Engineer: The target is a TerB family tellurite resistance protein from Ignavibacteriota, possibly just one domain of it.

Target sequence: MELTYKDKSEFLRGFLTLIRKDGAICNYERKMALIIGRHFGFAEDFCIEALDTLLENEYISEAPPVFSNREVARYFISETYNILEQIHELSLAELKWLDSVSQANHIDRRNFPFLLQLSENY

Starting minibinder: QTAEEMMEEIEEKAQDMEEEYDELKAAAAEDDEEFEAEIETFPFKFLMELLRLLFKALRILRRMNTPEADEILDKLFRIVDKVARRISQ

This is the structural model for those sequences.
């Protein structure tokens, strides 16, 4: 799985958007975002500013990330779900947003068992 | 699963993946195209797996709500952060 620079940027933006959907970012989620950002080579000050102003900064798009290929997108959806599910039960808003990522990247939501519950409520 | 078991799981996983990464680097240095493709993606997959395990531990250790569990959590975050920095170079 190869990540372009745009893939890394979309991944970080998408991750920040997802952890913000429940209305709060805990200290451990902030630490994880910083670890990911450093791994991708983003400046720490940029990542901290993005985290601090996520709700107030209209320039940080909440649109679903679009990746260079479906493999990267599938990995994003599955791994971010698996990580956050360890912290808390994902909200309907978080699940709907992950579904929007699958749609934006042309992936059938049936690839993700945790999204199937949405079909009963859509 | 006990706090000690979770620490052992994370430490063992980190060690196993560091050894695999070192093997991939050695193979890539010998100009093996198959291993070069694997080494491009390995650090990211490694990091995500460690983060998944770390947050599993976070959920369990926070329920214990003891000073000993808090100290283990701090240590685990330091271990993962150190590994993440090393594989990002």
């Amino acid at each position: 799985m190869e990540l372009t620079y745009k893939d890394k940027s979309e991944f970080l933006r998408g991750f920040l958007t997802l952890i913000r959907k429940d209305g709060a970012i805990c200290n451990y989620e902030r630490k994880m975002a910083l670890i990911i950002g450093r791994h991708f080579g983003f400046a720490e000050d940029f990542c901290i500013e993005a985290l601090d102003t996520l709700l107030e900064n209209e320039y940080i798009s909440e649109a679903p990330p679009v990746f260079s290929n479906r493999e990267v997108a599938r990995y994003f959806i599955s791994e971010t779900y698996n990580i956050l599910e360890q912290i808390h039960e994902l909200s309907l808003a978080e699940l709907k947003w992950l579904d929007s990522v699958s749609q934006a990247n042309h992936i059938d939501r049936r690839n993700f068992p945790f999204l199937l519950q949405l079909s009963e409520n859509y | 699963q006990t706090a000690e078991e979770m620490m052992e799981e994370i430490e063992e996983k980190a060690q196993d993946m560091e050894e695999e990464y070192d093997e991939l680097k050695a193979a890539a240095a010998e100009d093996d195209e198959e291993f070069e493709a694997e080494i491009e993606t390995f650090p990211f997959k490694f990091l995500m797996e460690l983060l998944r395990l770390l947050f599993k531990a976070l959920r369990i250790l926070r329920r214990m709500n003891t000073p000993e569990a808090d100290e283990i959590l701090d240590k685990l975050f330091r271990i993962v952060d150190k590994v993440a920095r090393r594989i990002s170079q």

Analyst: Every structure and outcome here is computed by a structural model, so the effects are plausible but untested.

Engineer: The first variant makes L58V and F77V in the binder. Leu58 rests on the target's Tyr28, and Phe77 on its Tyr28 and Lys31. What happens?

Analyst: It is predicted to bind worse, and the model finds no reliable placement for it. Shrinking both side chains probably leaves Tyr28 poorly covered, though their effects can't be separated.

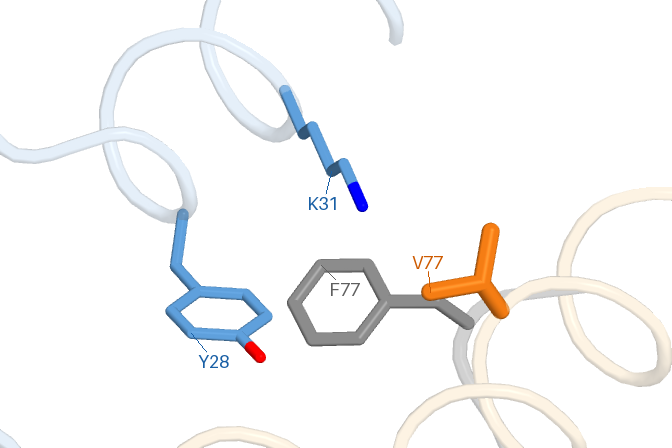
F77V near the target's Tyr28 and Lys31, overlaid on the baseline pose, with the old side chain gray, the new one orange and target residues blue. These views use one predicted model apiece and draw its polar contacts as dashes; the text follows the consensus of the predictions, so the two can differ.

Engineer: What about L58E, R85Y and I87L? Leu58 meets the target's Tyr28, Arg85 sits near the like charge of its Arg38, and the binder's Ile87 grazes its His39.

Analyst: Predicted binding is reduced, with no dependable pose. Glutamate puts a charge where leucine offered a nonpolar surface, which may outweigh any relief from removing the arginine.

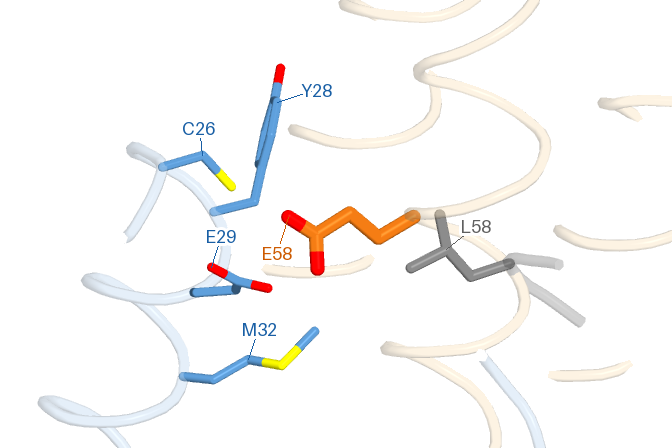
L58E beside the target's Cys26, Tyr28, Glu29 and Met32.

Engineer: Next are F44E, M48Q and L73K. Phe44 nestles among the target's Met1, Leu3, Phe11, Phe40 and Tyr75. Met48 touches its Phe11, Tyr75 and Ile83, while Leu73 brushes its Tyr28.

Analyst: This variant comes out behind in the prediction, and its docking is uncertain. Polar groups replace hydrophobic ones, and burying them in that greasy pocket would likely cost them their water without supplying good partners.

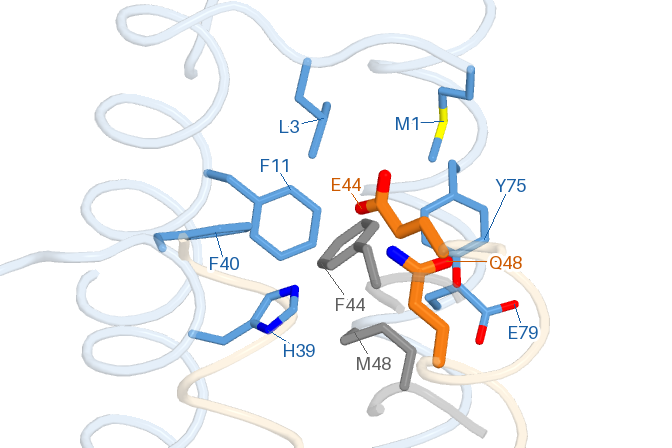
F44E and M48Q overlaid on the baseline pose, near the target's Phe11, Phe40 and Tyr75.

Engineer: How do K45I, K56Q and R59G fare? Lys45 lies against the target's Tyr75, and both Lys56 and Arg59 against its Gln86.

Analyst: They give a predicted gain and become the baseline. Ile45 keeps the target's Tyr75 and Gln56 keeps its Gln86, while Gly59 only skims its Gln86 and Ile87. The binder's Phe44 adds the target's His39, and Arg52 picks up its Ile83 as Met48 loses it. Shedding long, charged side chains may let the helix settle better, but no single substitution can take the credit.

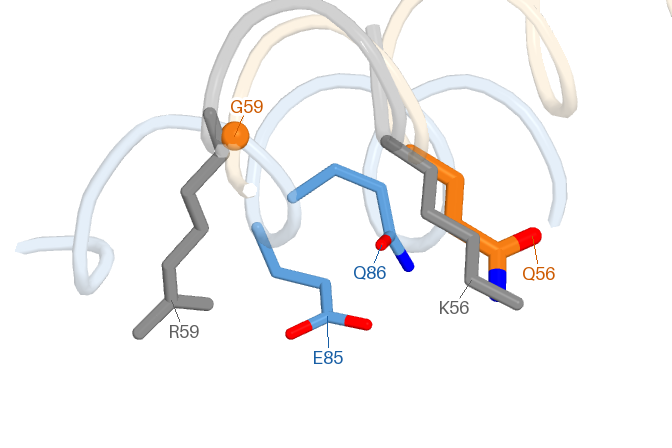
R59G and K56Q beside the target's Glu85 and Gln86.

Engineer: From there, take F55L, G59V and F77V. Phe55 fits among the target's Tyr28, Met32, Ile83, Gln86 and Ile87. Gly59 is close to the last two, and Phe77 covers its Tyr28 and Lys31.

Analyst: The predicted loss is large, and no convincing complex forms. Removing both aromatic rings probably strips packing from around the target's Tyr28, and valine is also a poor helix former.

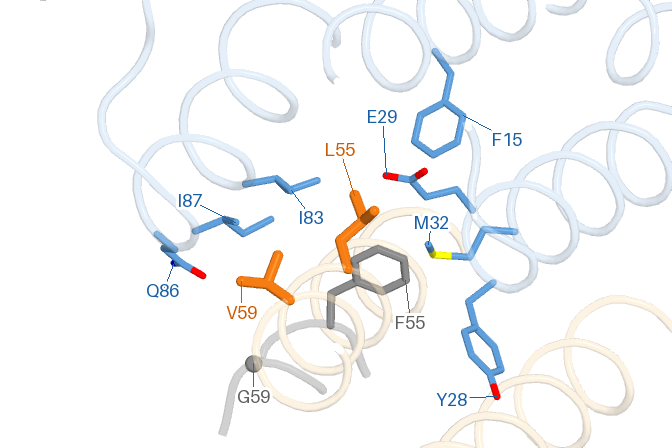
F55L and G59V with the target's Tyr28, Met32, Ile83, Gln86 and Ile87.

Engineer: And L47F, F55M and L58V? Leu47 contacts the target's Ile35 and His39, Phe55 occupies its site around Met32 and Ile83, and Leu58 spans its Tyr28 and Ile87.

Analyst: Predicted binding is essentially unchanged, so the baseline stays. Phe47 adds the target's Ile36, Met55 loses its Tyr28, and Val58 loses its Ile87. Gains and losses may cancel. Since Val58 is tolerated here, F77V looks the likelier cause of the first variant's loss.

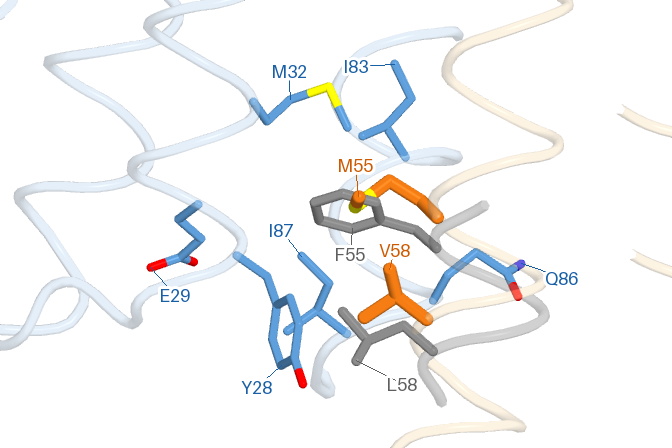
F55M and L58V facing the target's Tyr28, Met32, Ile83 and Ile87.

Engineer: Suppose F55M comes with F44M instead. Phe55 sits by the target's Met32 and Ile83. Phe44 fills its Phe11 pocket and makes a backbone hydrogen bond with its His39.

Analyst: That pair is predicted to bind far worse, without a trustworthy pose. Met55 was just tolerated, albeit in different company, so suspicion falls on F44M. A flexible chain probably can't replace a flat, rigid ring among the target's aromatics.

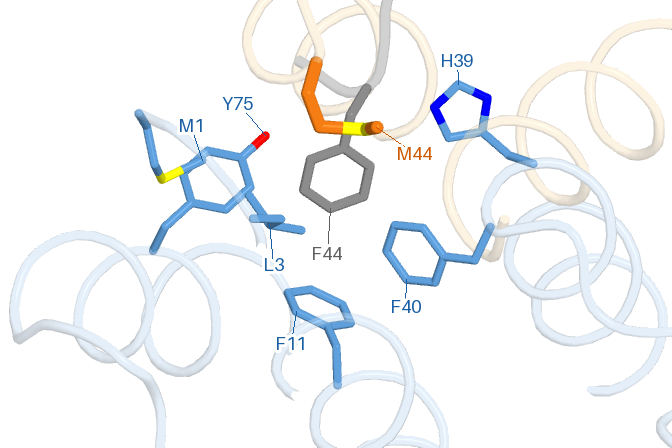
F44M overlaid on the baseline pose, among the target's Met1, Leu3, Phe11, His39, Phe40 and Tyr75.

Engineer: Now E40Y, F55V and D81E. The binder's Glu40 is near the target's similarly charged Glu2, Phe55 reaches from its Tyr28 to its Ile87, and Asp81 forms a salt bridge with its Arg38.

Analyst: The result is a predicted loss. Tyr40 finds no steady partner, Val55 no longer reaches the target's Tyr28 or Ile87, and Glu81 leans on its Ile35, giving up the salt bridge. Thinner packing and the missing charge pair could both contribute.

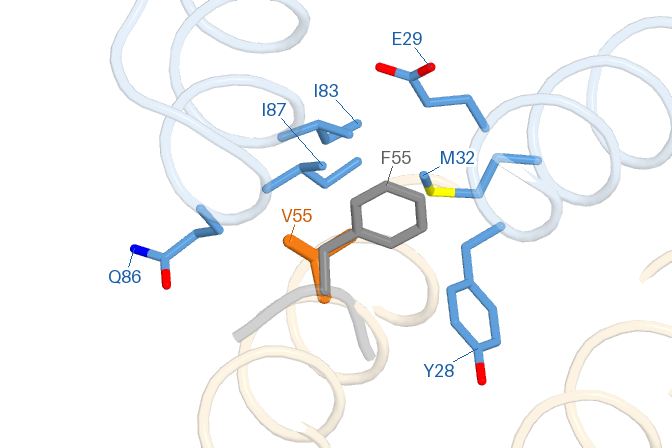
F55V beside the target's Tyr28, Met32, Ile83, Gln86 and Ile87.

Engineer: What do T41M, G59I and F77K do? Thr41 touches the target's Met1 and Glu2 and hydrogen-bonds to the Met1 backbone. Gly59 skims its Gln86 and Ile87, and Phe77 lies on its Tyr28 and Lys31.

Analyst: Predicted binding is sharply reduced, and the binder has no settled position. Methionine lacks threonine's hydroxyl, isoleucine adds bulk, and Lys77 would bring positive charge toward the target's Lys31. Any of these might be responsible.

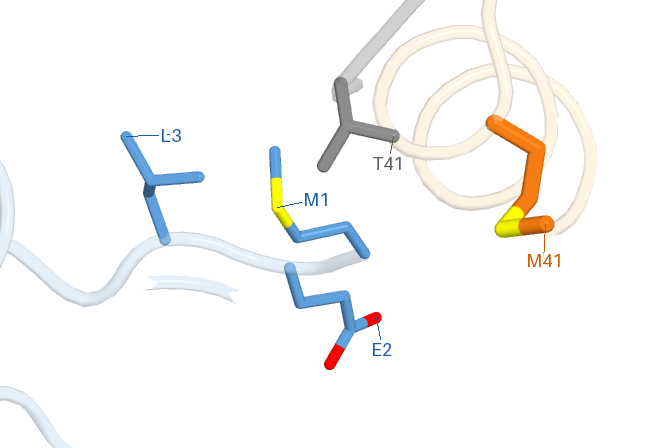
T41M overlaid on the baseline pose, by the target's Met1, Glu2 and Leu3.

Engineer: Consider T41A, L58I and S88T. Thr41 bonds to the backbone of the target's Met1, and Leu58 meets its Tyr28 and Ile87. Ser88, in a loop at the binder's end, hydrogen-bonds to the target's His39.

Analyst: This one comes out far behind in the prediction, with no credible pose. Both variants that replace Thr41 fare badly, suggesting its hydrogen bond matters, although the accompanying substitutions remain suspects.

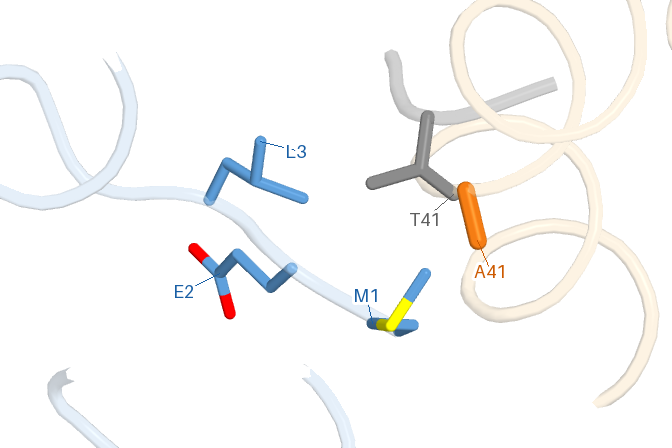
T41A next to the target's Met1, Glu2 and Leu3.

Engineer: How about L58D, G59N and D81L? Leu58 and Gly59 face the target's patch of Tyr28, Gln86 and Ile87, and Asp81 pairs with its Arg38.

Analyst: They bring a large predicted loss and leave the binding mode unresolved. Aspartate, like glutamate earlier, probably suits that largely nonpolar patch poorly, while Leu81 can't form a salt bridge.

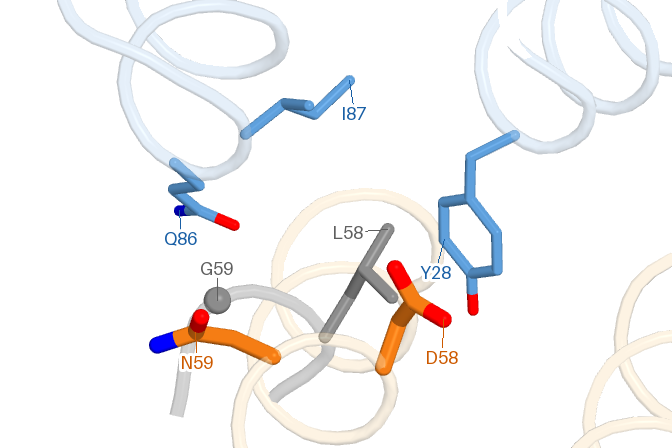
L58D and G59N near the target's Tyr28, Gln86 and Ile87.

Engineer: Then F44L, L51M and F77Q? Phe44 sits in the target's Phe11 pocket, Leu51 presses on its Met32 and Ile36, and Phe77 on its Tyr28 and Lys31.

Analyst: The variant is predicted to bind much worse, and the model can't place it with confidence. Every replacement for Phe44 or Phe77 has accompanied a loss, which suggests both sites favor a ring, though neither is changed alone.

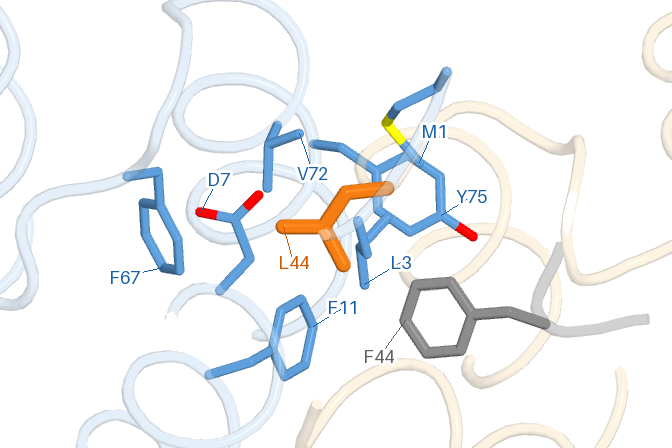
F44L overlaid on the baseline pose, near the target's Leu3, Phe11, Phe67, Val72 and Tyr75.

Engineer: What of P43S and R62Q? Pro43 lightly touches the target's His39, and Arg62 hydrogen-bonds to the backbone of its Ile87.

Analyst: Predicted binding is improved, making this the new baseline. Ser43 still grazes the target's His39, while Gln62 gives up the hydrogen bond and brushes its Tyr28. The binder's Glu40 now avoids the target's Glu2 and forms a salt bridge with its Lys8. Removing proline may relax the nearby backbone enough to allow this, but the substitutions aren't tested separately.

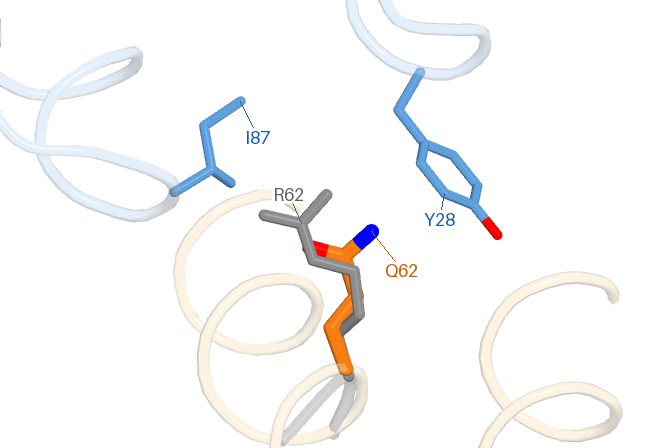
R62Q with the target's Tyr28 and Ile87.

Engineer: On that baseline come R52I, F55W and D81E. Arg52 pairs with the target's Glu79 and touches its Ile83, Phe55 occupies its Met32 site, and Asp81 pairs with its Arg38.

Analyst: They fall well behind in the prediction. Ile52 keeps only the target's Ile83, and Glu81 again rests on its Ile35, so both salt bridges vanish. Trp55 reaches its Phe15 and Glu29 but loses Tyr28 and Gln86. The larger ring may fit awkwardly, compounding the lost charge pairs.

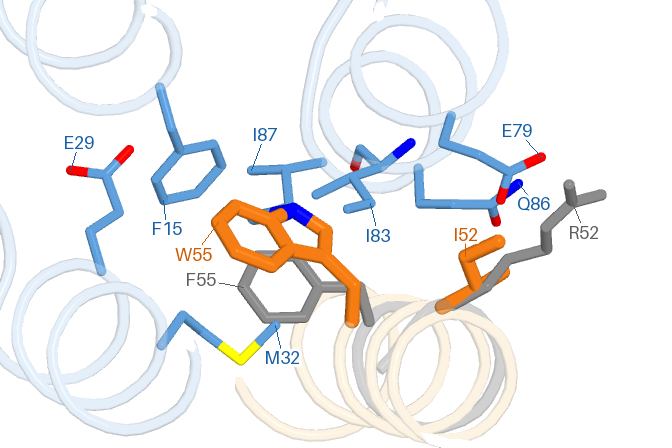
F55W and R52I among the target's Phe15, Glu29, Met32, Glu79 and Ile83.

Engineer: And V80I, K82D and R85Q? Val80 grazes the target's Ile35, Lys82 has no steady contact, and Arg85 lies against its Arg38 despite their matching charges.

Analyst: That combination is predicted to bind worse. Ile80 still just brushes the target's Ile35, Asp82 has no partner, and Gln85 makes only light contact with its Arg38. The contacts don't clearly explain the loss, though lost packing might offset the eased repulsion.

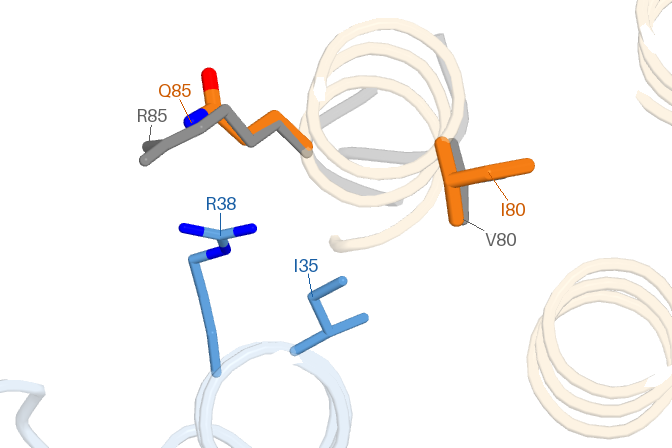
R85Q and V80I beside the target's Ile35 and Arg38.

Engineer: What happens with I10V, L58I and L73I? Ile10, in the binder's first helix, has no lasting target contact. Leu58 touches the target's Tyr28 and Ile87, and Leu73 its Tyr28.

Analyst: The variant comes out ahead in the prediction and is carried forward. Both isoleucines keep the leucines' partners, and Val10 stays out of the interface. Gln62 now rests on the target's Tyr28, and Phe77 adds its Ile35. The different branching may tighten local packing. Ile58 also appeared in a large loss, which now points more toward T41A or S88T.

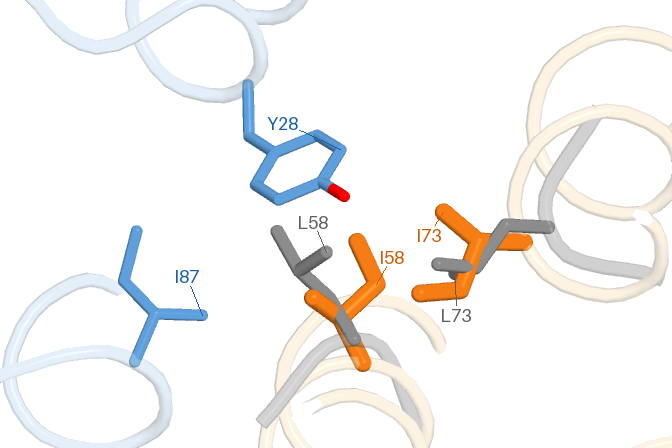
L58I and L73I by the target's Tyr28 and Ile87.

Engineer: Which design is best overall?

Analyst: That last one, combining I10V, P43S, K45I, K56Q, L58I, R59G, R62Q and L73I. It is predicted to bind far better than the start, with a confidently modelled interface.

Final sequence: QTAEEMMEEVEEKAQDMEEEYDELKAAAAEDDEEFEAEIETFSFIFLMELLRLLFQAIGILQRMNTPEADEIIDKLFRIVDKVARRISQ

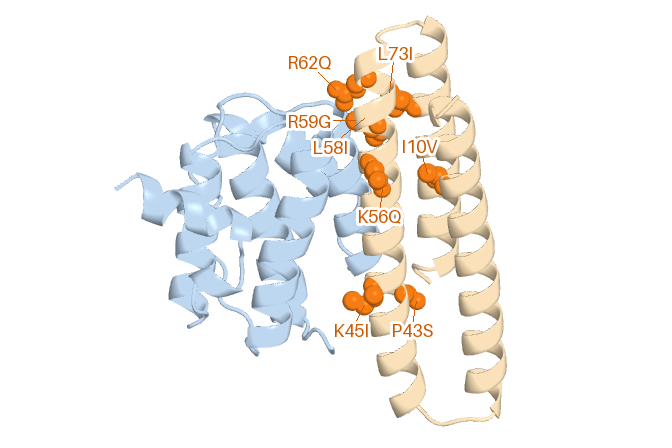
The final complex, with the target pale blue, the binder pale orange and side chains that differ from the start as orange spheres.

Engineer: So what does this target want from a binder?

Analyst: The predictions favor a hydrophobic stripe along the binder's second helix, supported by its third. Phe44 and Met48 fill the target's pocket around Phe11 and Tyr75, Leu47 and Leu51 cover its Met32, Ile35 and His39, and Phe55 sits by its Ile83 and Ile87. The target's Tyr28 is best surrounded by nonpolar side chains, here Ile58, Ile73 and Phe77.

At the edges, they favor Thr41 bonding to the target's Met1 and Ser88 to its His39, with Glu40 and Asp81 pairing with its Lys8 and Arg38. The best design also has neutral glutamines at binder positions 56 and 62, glycine at 59 and serine at 43.

They disfavor replacing Phe44 or Phe77, putting acids at 58, using valine or tryptophan at 55, and lengthening Asp81. Since substitutions always come in groups, each of these preferences is an inference.